Side-chain changes in a minibinder against an intein N-terminal splicing region

A tryptophan, set in a strand among nonpolar side chains, is the most distinctive residue of this site on the intein N-terminal splicing region from Wenyingzhuangia. Nearby lie a lysine-bearing helical face and loops containing prolines and arginines. All structures and binding effects here are model predictions, and experiments might show otherwise.

Target sequence, possibly one domain of the protein: MTFYTKKTISLFFIIFSITFCFAQKKIERPTNTIVQSFIKKLPNNLKNLNLKDLRESKDSLNIRVWRLTKILTINCNNSVSSKYIKVDPKNPTVQPTPLYTDLNAKILLDSLVKNRILELKDDNYRVRGPEAYVIIIEIATKNNYRVVSFCSPNKDRSEDNKSVLNIIDIIDKTIKKEEEKLDH

Starting binder, 68 residues: MTEEELDALVRMYVFMFAIDEVRVFDDGDGQRDFLMKFENEQAYGVLRARRRDDGEYDPSFEIYRDDR

Predicted structure:
């Protein structure tokens, strides 16, 4: 009786451990009010914009950069893909048409990683000045999901602020190149 | 930024964040402020905009914590 009980408990524990590993992704707790507020709205915004929920993603890496009206998603699994959309500010609850879906996603991803996008930490500085904006970055792996925010980043504030400014510049240059192709 | 673009920016904040209320204050002299109350009552976002001589706005955004 005891011998069978030990074998039964061990098998159950092994099965439970395997199931637990498949179902578990660590969702890091928000570190500030802006991130908390963003996450509270996120399920509805994902639905309205027809965007993948990165908290439940099985991809090896997902990165999503929110610049209010402009949203870039990079997905990495067997290959790298990207999707860039612009939300119509007059109708932000209407699902936007994807603007660019065939960026050079691998080159873009490599450039962002070189600029430390995967190493960013949340910034809690208040925004003030004529360039008032908020940048939200979702970073997801198979095991982890986190959100970082930057309010009007300034290169003199921190290394992470400098990195975010470089990241934005790379994204803008990539989008500008794609826009120039379409205008011809 | 035009007045239409400023209004659109406010709508994008309301879209992206959990905001209970937006109040607009216009001083009649080119200053427009948008108070955006976050649902948790611990913070307010204030978008402040001064109209320039060319008729466009220079917005700034600040977050204030409610000390309740």
């Amino acid at each position: 009786m005891t011998f069978y009980t030990k074998k039964t408990i061990s098998l159950f524990f092994i099965i439970f451990s395997i199931t637990f590993c498949f179902a578990q992704k660590k969702i890091e707790r928000p570190t500030n009010t802006i991130v908390q507020s963003f996450i509270k709205k996120l399920p509805n915004n994902l639905k309205n914009l027809n965007l993948k929920d990165l908290r439940e993603s099985k991809d090896s890496l997902n990165i999503r950069v929110w610049r209010l009206t402009k949203i870039l998603t990079i997905n990495c699994n067997n290959s790298v893909s990207s999707k860039y959309i612009k939300v119509d500010p007059k109708n932000p609850t209407v699902q936007p048409t994807p603007l660019y879906t065939d960026l050079n996603a691998k080159i873009l991803l490599d450039s962002l990683v070189k600029n430390r996008i995967l190493e960013l930490k949340d910034d809690n500085y208040r925004v003030r000045g004529p360039e008032a904006y908020v940048i939200i970055i979702e970073i997801a792996t198979k095991n982890n999901y986190r959100v970082v925010s930057f309010c009007s980043p300034n290169k003199d504030r921190s290394e992470d602020n400098k990195s975010v400014l470089n990241i934005i510049d790379i994204i803008d240059k990539t989008i500008k190149k794609e826009e120039e192709k379409l205008d011809h | 930024m035009t007045e239409e673009e400023l209004d659109a920016l406010v709508r994008m904040y309301v879209f992206m964040f959990a905001i209970d209320e937006v109040r607009v204050f216009d001083d009649g002299d080119g200053q427009r402020d948008f108070l955006m109350k976050f649902e948790n009552e611990q913070a307010y976002g204030v978008l402040r905009a001064r109209r320039r001589d060319d008729g466009e706005y220079d917005p700034s955004f600040e977050i204030y914590r409610d000390d309740r």

The binder meets the target through its first helix, the following loop and the strands and loops beyond. Each step mutates the baseline, the best design so far, which changes only when a variant improves on it.

Step 1 is A18G, and by the model's reckoning this variant is a weaker binder than the baseline. Binder Ala18, in the loop after the helix, hydrogen-bonds through its backbone to target Ser37 and rests against Lys40 and Lys41. The variant cannot be placed reliably. Glycine removes the methyl group and may leave the loop too flexible.

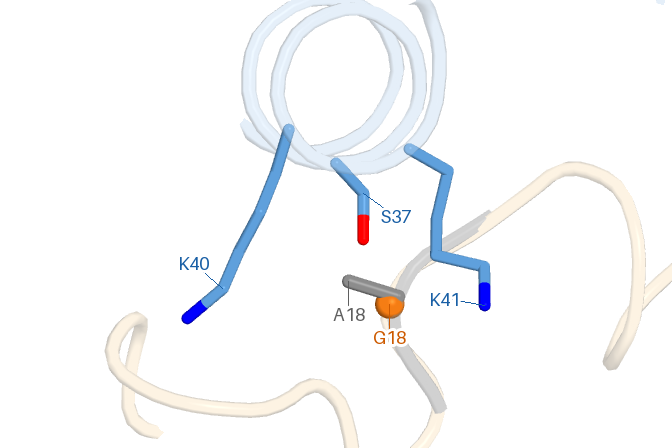
A18G beside target Ser37, Lys40 and Lys41, with the old side chain in gray, the new in orange and target residues in blue. Throughout, dashed lines are the polar contacts of just the one model drawn; some don't hold up in repeat predictions, and the text doesn't count them.

Step 2 models V14Y, which appears to impair binding. Binder Val14, in the helix, reaches target Lys41 only through a backbone hydrogen bond. The tyrosine variant has no dependable pose, and the contacts do not explain why.

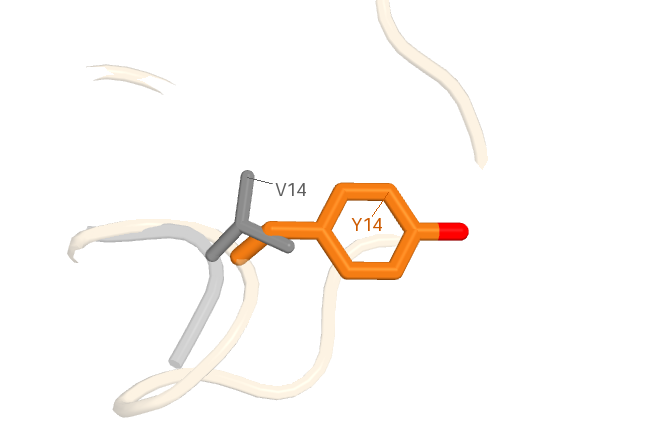
V14Y, with no target residue close enough to be drawn.

Once F17K+F38A is made in step 3, the binder is expected to grip far more loosely. Binder Phe17, in the loop, lies against target Ile34, Ser37, Phe38, Val134 and Ile136, while the binder's own Phe38, in the second strand, covers target Thr33, Ile34 and Ser37. The bound arrangement becomes uncertain. Either a charge on this oily surface or the lost rings could be responsible.

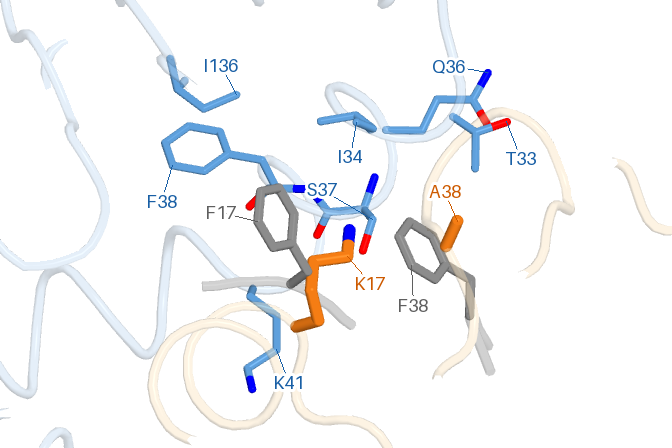
F17K+F38A laid onto the earlier design's pose, near target Thr33, Ile34, Ser37, Phe38 and Ile136.

Bearing R11F in step 4, the binder is predicted to bind much less strongly. Binder Arg11, in the helix, hydrogen-bonds to the backbone of target Pro89. A phenyl ring cannot donate that bond, which may be why no convincing complex emerges.

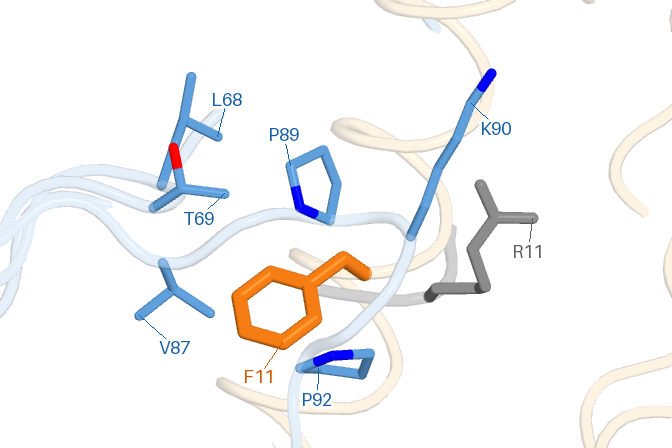
R11F near target Val87, Pro89, Lys90 and Pro92.

In step 5, the model judges the M12L variant a weaker binder. Binder Met12 extends from the helix to target Leu68, Thr69, Val87 and Pro89. With leucine the placement is unreliable; a chain that branches nearer the backbone may fit between these loops less well.

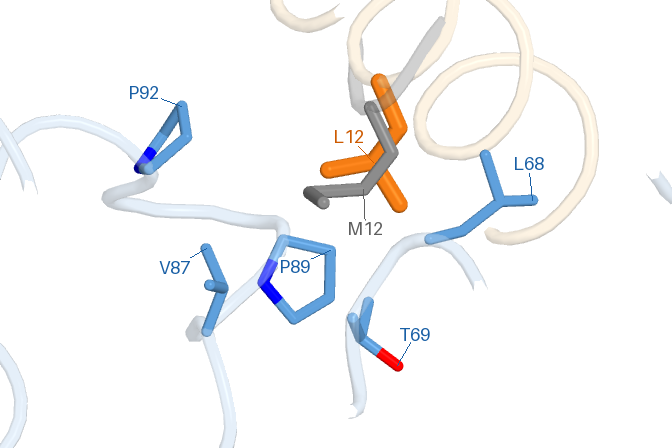
M12L among target Leu68, Thr69, Val87 and Pro89.

Step 6 models F17L, which appears to enhance binding and enters the baseline. Binder Leu17 retains target Ile34, Ser37 and Phe38 but no longer reaches Val134 or Ile136. Binder Phe15 gains target Trp66, Leu68 and Thr69, while binder Ala43 loses target Thr33. The smaller nonpolar residue may let the helix settle more closely around the tryptophan.

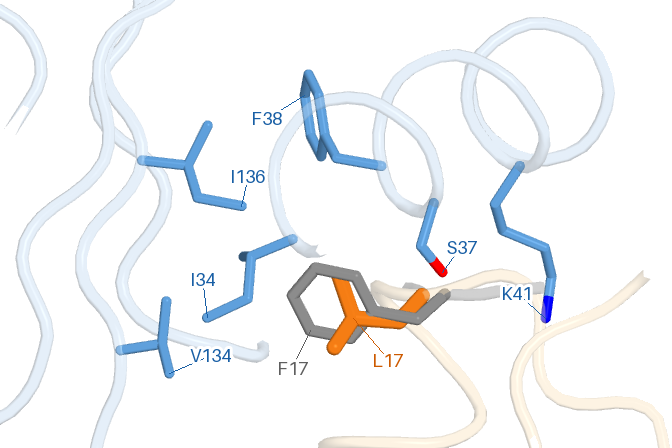
F17L with target Ile34, Ser37, Phe38, Val134 and Ile136.

With F15V+P59W in step 7, the expected grip is far looser than the baseline's. Binder Phe15 sits among target Asn45, Leu49, Trp66, Leu68, Thr69, Ile71, Val87 and Pro92, whereas binder Pro59, in the fourth strand, only grazes the target loop from Gly129 to Ala132. No trustworthy pose results. Valine probably underfills the pocket, although the added tryptophan could also interfere.

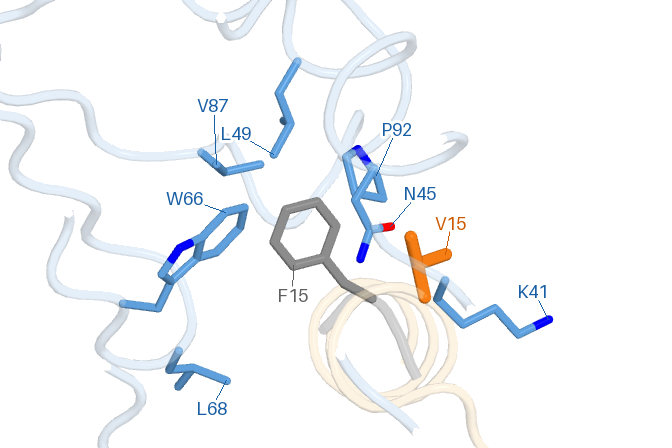
F15V with target Asn45, Leu49, Trp66, Leu68, Val87 and Pro92.

Carrying I63Y in step 8, the binder is computed to bind less strongly. Binder Ile63, in the fourth strand, touches target Ile34. Tyrosine keeps that contact and adds target Arg126, and binder Ala43 regains target Thr33. These additions do not account for the decline.

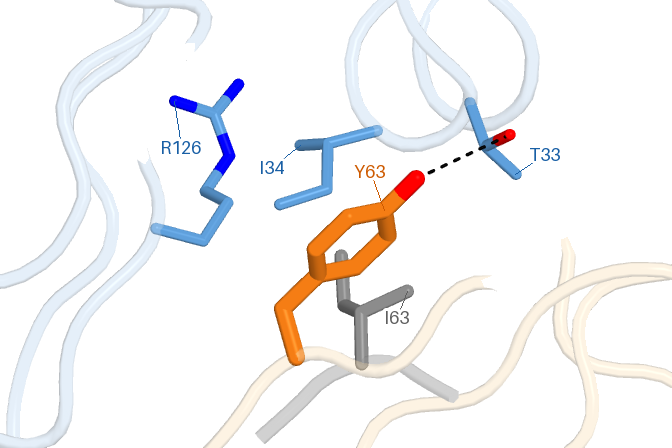
I63Y near target Thr33, Ile34 and Arg126.

By the model's estimate, the M16L variant of step 9 is a stronger binder, and it becomes the baseline. At the end of the binder's helix, leucine meets the same target residues as methionine: Phe38, Trp66, Leu68, Val134 and Ile136. Target Arg128 gains a contact with binder Ser60 but also comes near the like-charged binder Arg48. Leucine may fill the hydrophobic patch at a lower cost in flexibility.

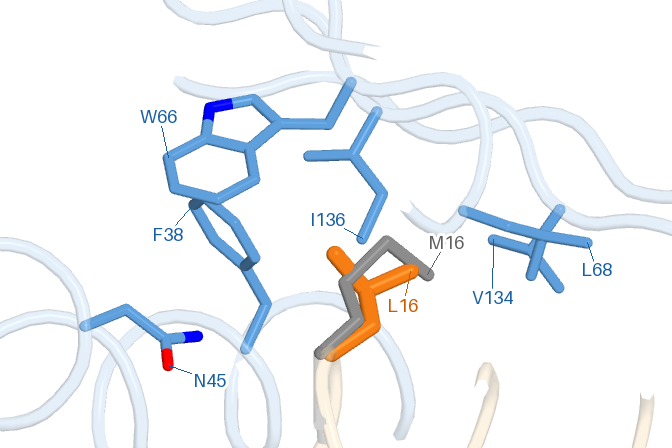
M16L against target Phe38, Trp66, Leu68, Val134 and Ile136.

Step 10 models A18K, which appears to impair binding severely. Binder Lys18 keeps the backbone bonds to target Ser37 but loses contact with Lys41. The backbones of binder Val14 and Phe15 also release target Lys41, and binder Arg11 leaves target Pro89. Added length and a positive charge beside the target's lysines may displace the helix.

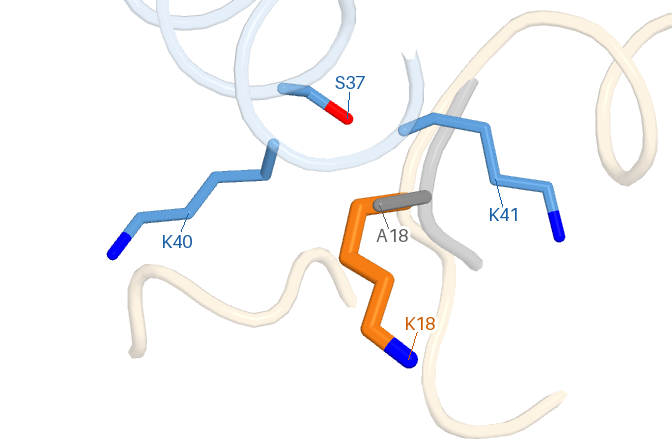
A18K beside target Ser37, Lys40 and Lys41.

After A18Y in step 11, the predicted grip is much looser. Tyrosine preserves alanine's contacts, and binder Tyr13 gains a hydrogen bond to the backbone of target Tyr133. However, binder Phe15 and Leu17 lose backbone bonds to target Lys41, and binder Arg11 loses target Pro89. Since an uncharged residue also disturbs these neighbors, bulk is a likely cause.

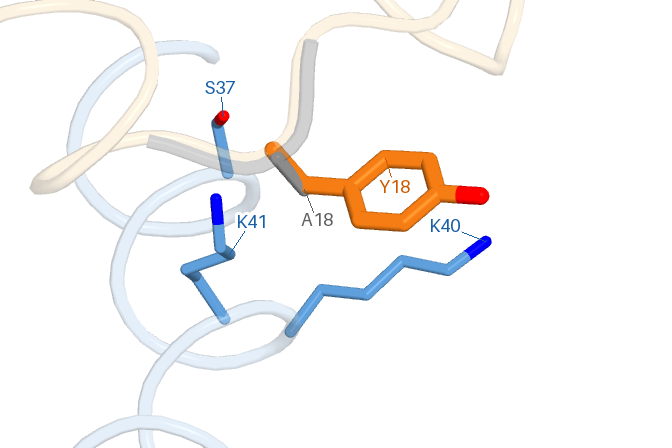
A18Y beside target Ser37, Lys40 and Lys41.

Bearing M12E+E41L in step 12, the binder is predicted to bind more strongly, and both mutations join the baseline. Binder Glu12 keeps methionine's contacts with target Leu68, Thr69 and Pro89 and adds hydrogen bonds to Thr69, including its backbone. In a binder loop, Leu41 lies against target Gln36 and Ser37, where glutamate only brushed Gln36. Binder Leu17 picks up target Ile34 but loses its backbone bond to Lys41. Either the new polar bonds or the added packing could explain the gain.

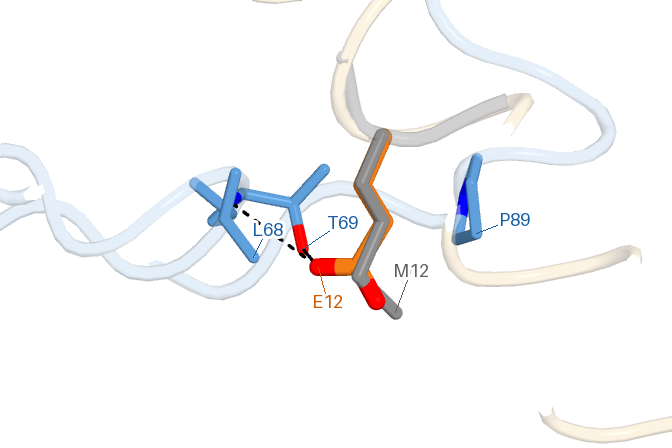
M12E with target Leu68, Thr69 and Pro89.

In step 13, the model rates the A18Y+E62K variant a far weaker binder, with no credible placement. Tyrosine again replaces the small binder residue beside target Ser37, Lys40 and Lys41. Binder Glu62, in the fourth strand, forms a salt bridge with target Arg128 that lysine cannot make. Because A18Y was already damaging alone, the cost of the charge reversal is unknown.

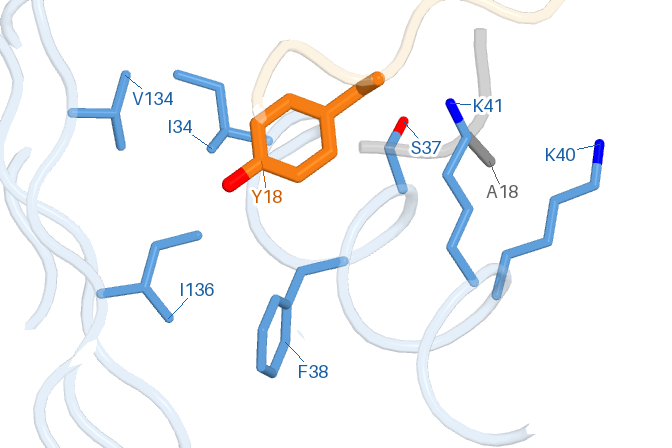
A18Y near target Ser37, Phe38, Lys40 and Lys41.

Step 14 models I63E, which appears to leave binding essentially unaffected and is not kept. Binder Ile63 now contacts target Thr33, Ile34 and Arg126, with a backbone bond to Arg126. Glutamate still touches Ile34, hydrogen-bonds to Thr33 and trades the backbone bond for a salt bridge with Arg126. Binder Arg65 loses its bond to target Thr33, while binder Glu4 pairs with target Lys90. Gains and losses seem to cancel.

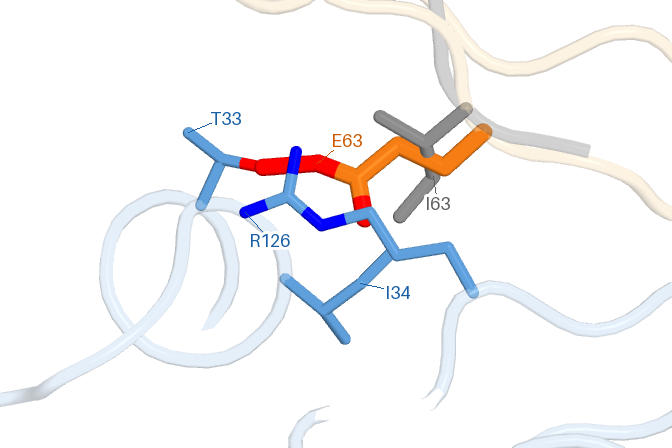
I63E with target Thr33, Ile34 and Arg126.

Once R65P is made in step 15, the binder is expected to grip about as tightly, so the baseline stands. Binder Arg65, in the fourth strand, hydrogen-bonds to target Thr33, whereas proline makes no lasting contact. Binder Phe61 loses target Val134, and binder Glu4 gains a salt bridge with target Lys90. The arginine's bond seems dispensable.

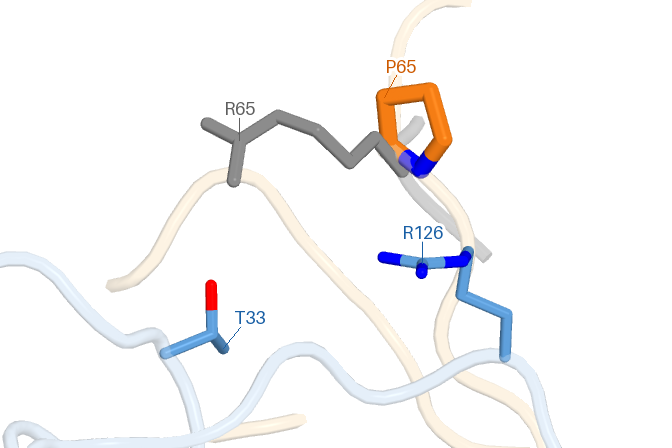
R65P near target Thr33 and Arg126.

With A43L in step 16, the binder is computed to bind far less strongly. Binder Ala43, in the third strand, scarcely reaches target Thr33. Leucine makes fuller contact, but binder Phe38 loses target Thr33 and Ser37, and binder Ala18 loses target Lys41. The larger side chain may prop the binder away from the target helix.

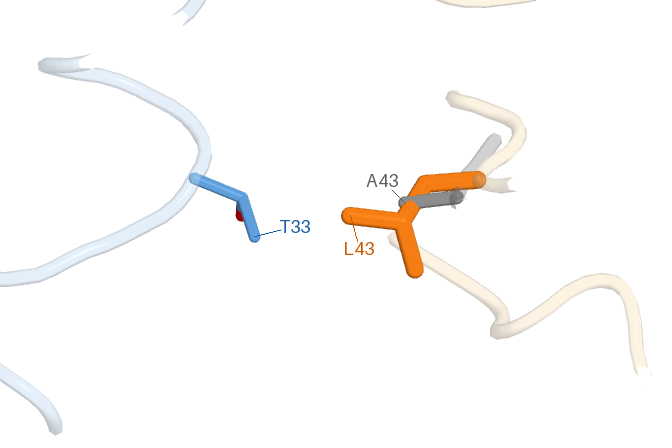
A43L beside target Thr33.

The best design overall is that of step 12, carrying M12E+M16L+F17L+E41L. It is predicted to bind far better than the starting design, with a confidently modeled interface.

Final sequence: MTEEELDALVREYVFLLAIDEVRVFDDGDGQRDFLMKFENLQAYGVLRARRRDDGEYDPSFEIYRDDR

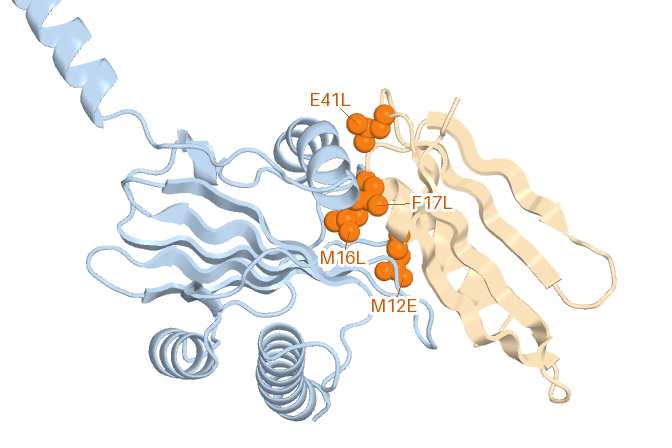
The final complex, with the target in pale blue, the binder in pale orange and side chains that differ from the start as orange spheres.

The predictions favor a hydrophobic center on the binder: Phe15 in the pocket lined by target Leu49, Trp66, Leu68 and Ile71, Leu16 against target Phe38 and Trp66, and Leu17 against target Ile34 and Phe38. They prefer alanine at binder position 18, whose backbone bonds to target Ser37, and support keeping Arg11 by target Pro89, along with Val14. Binder Glu12 bonded to target Thr69 and binder Leu41 against target Gln36 and Ser37 are favored as a pair. Binder Phe38 by target Thr33 and binder Glu62 by target Arg128 also contribute contacts, though neither is tested alone. Binder position 63 accepts isoleucine or glutamate, and position 65 tolerates proline.

On the binder, the predictions disfavor bulk at positions 18 and 43, glycine at 18, leucine at 12, and the aromatic replacements tried at 11, 14 and 63. A new contact appears to be of little use when it unseats those around it.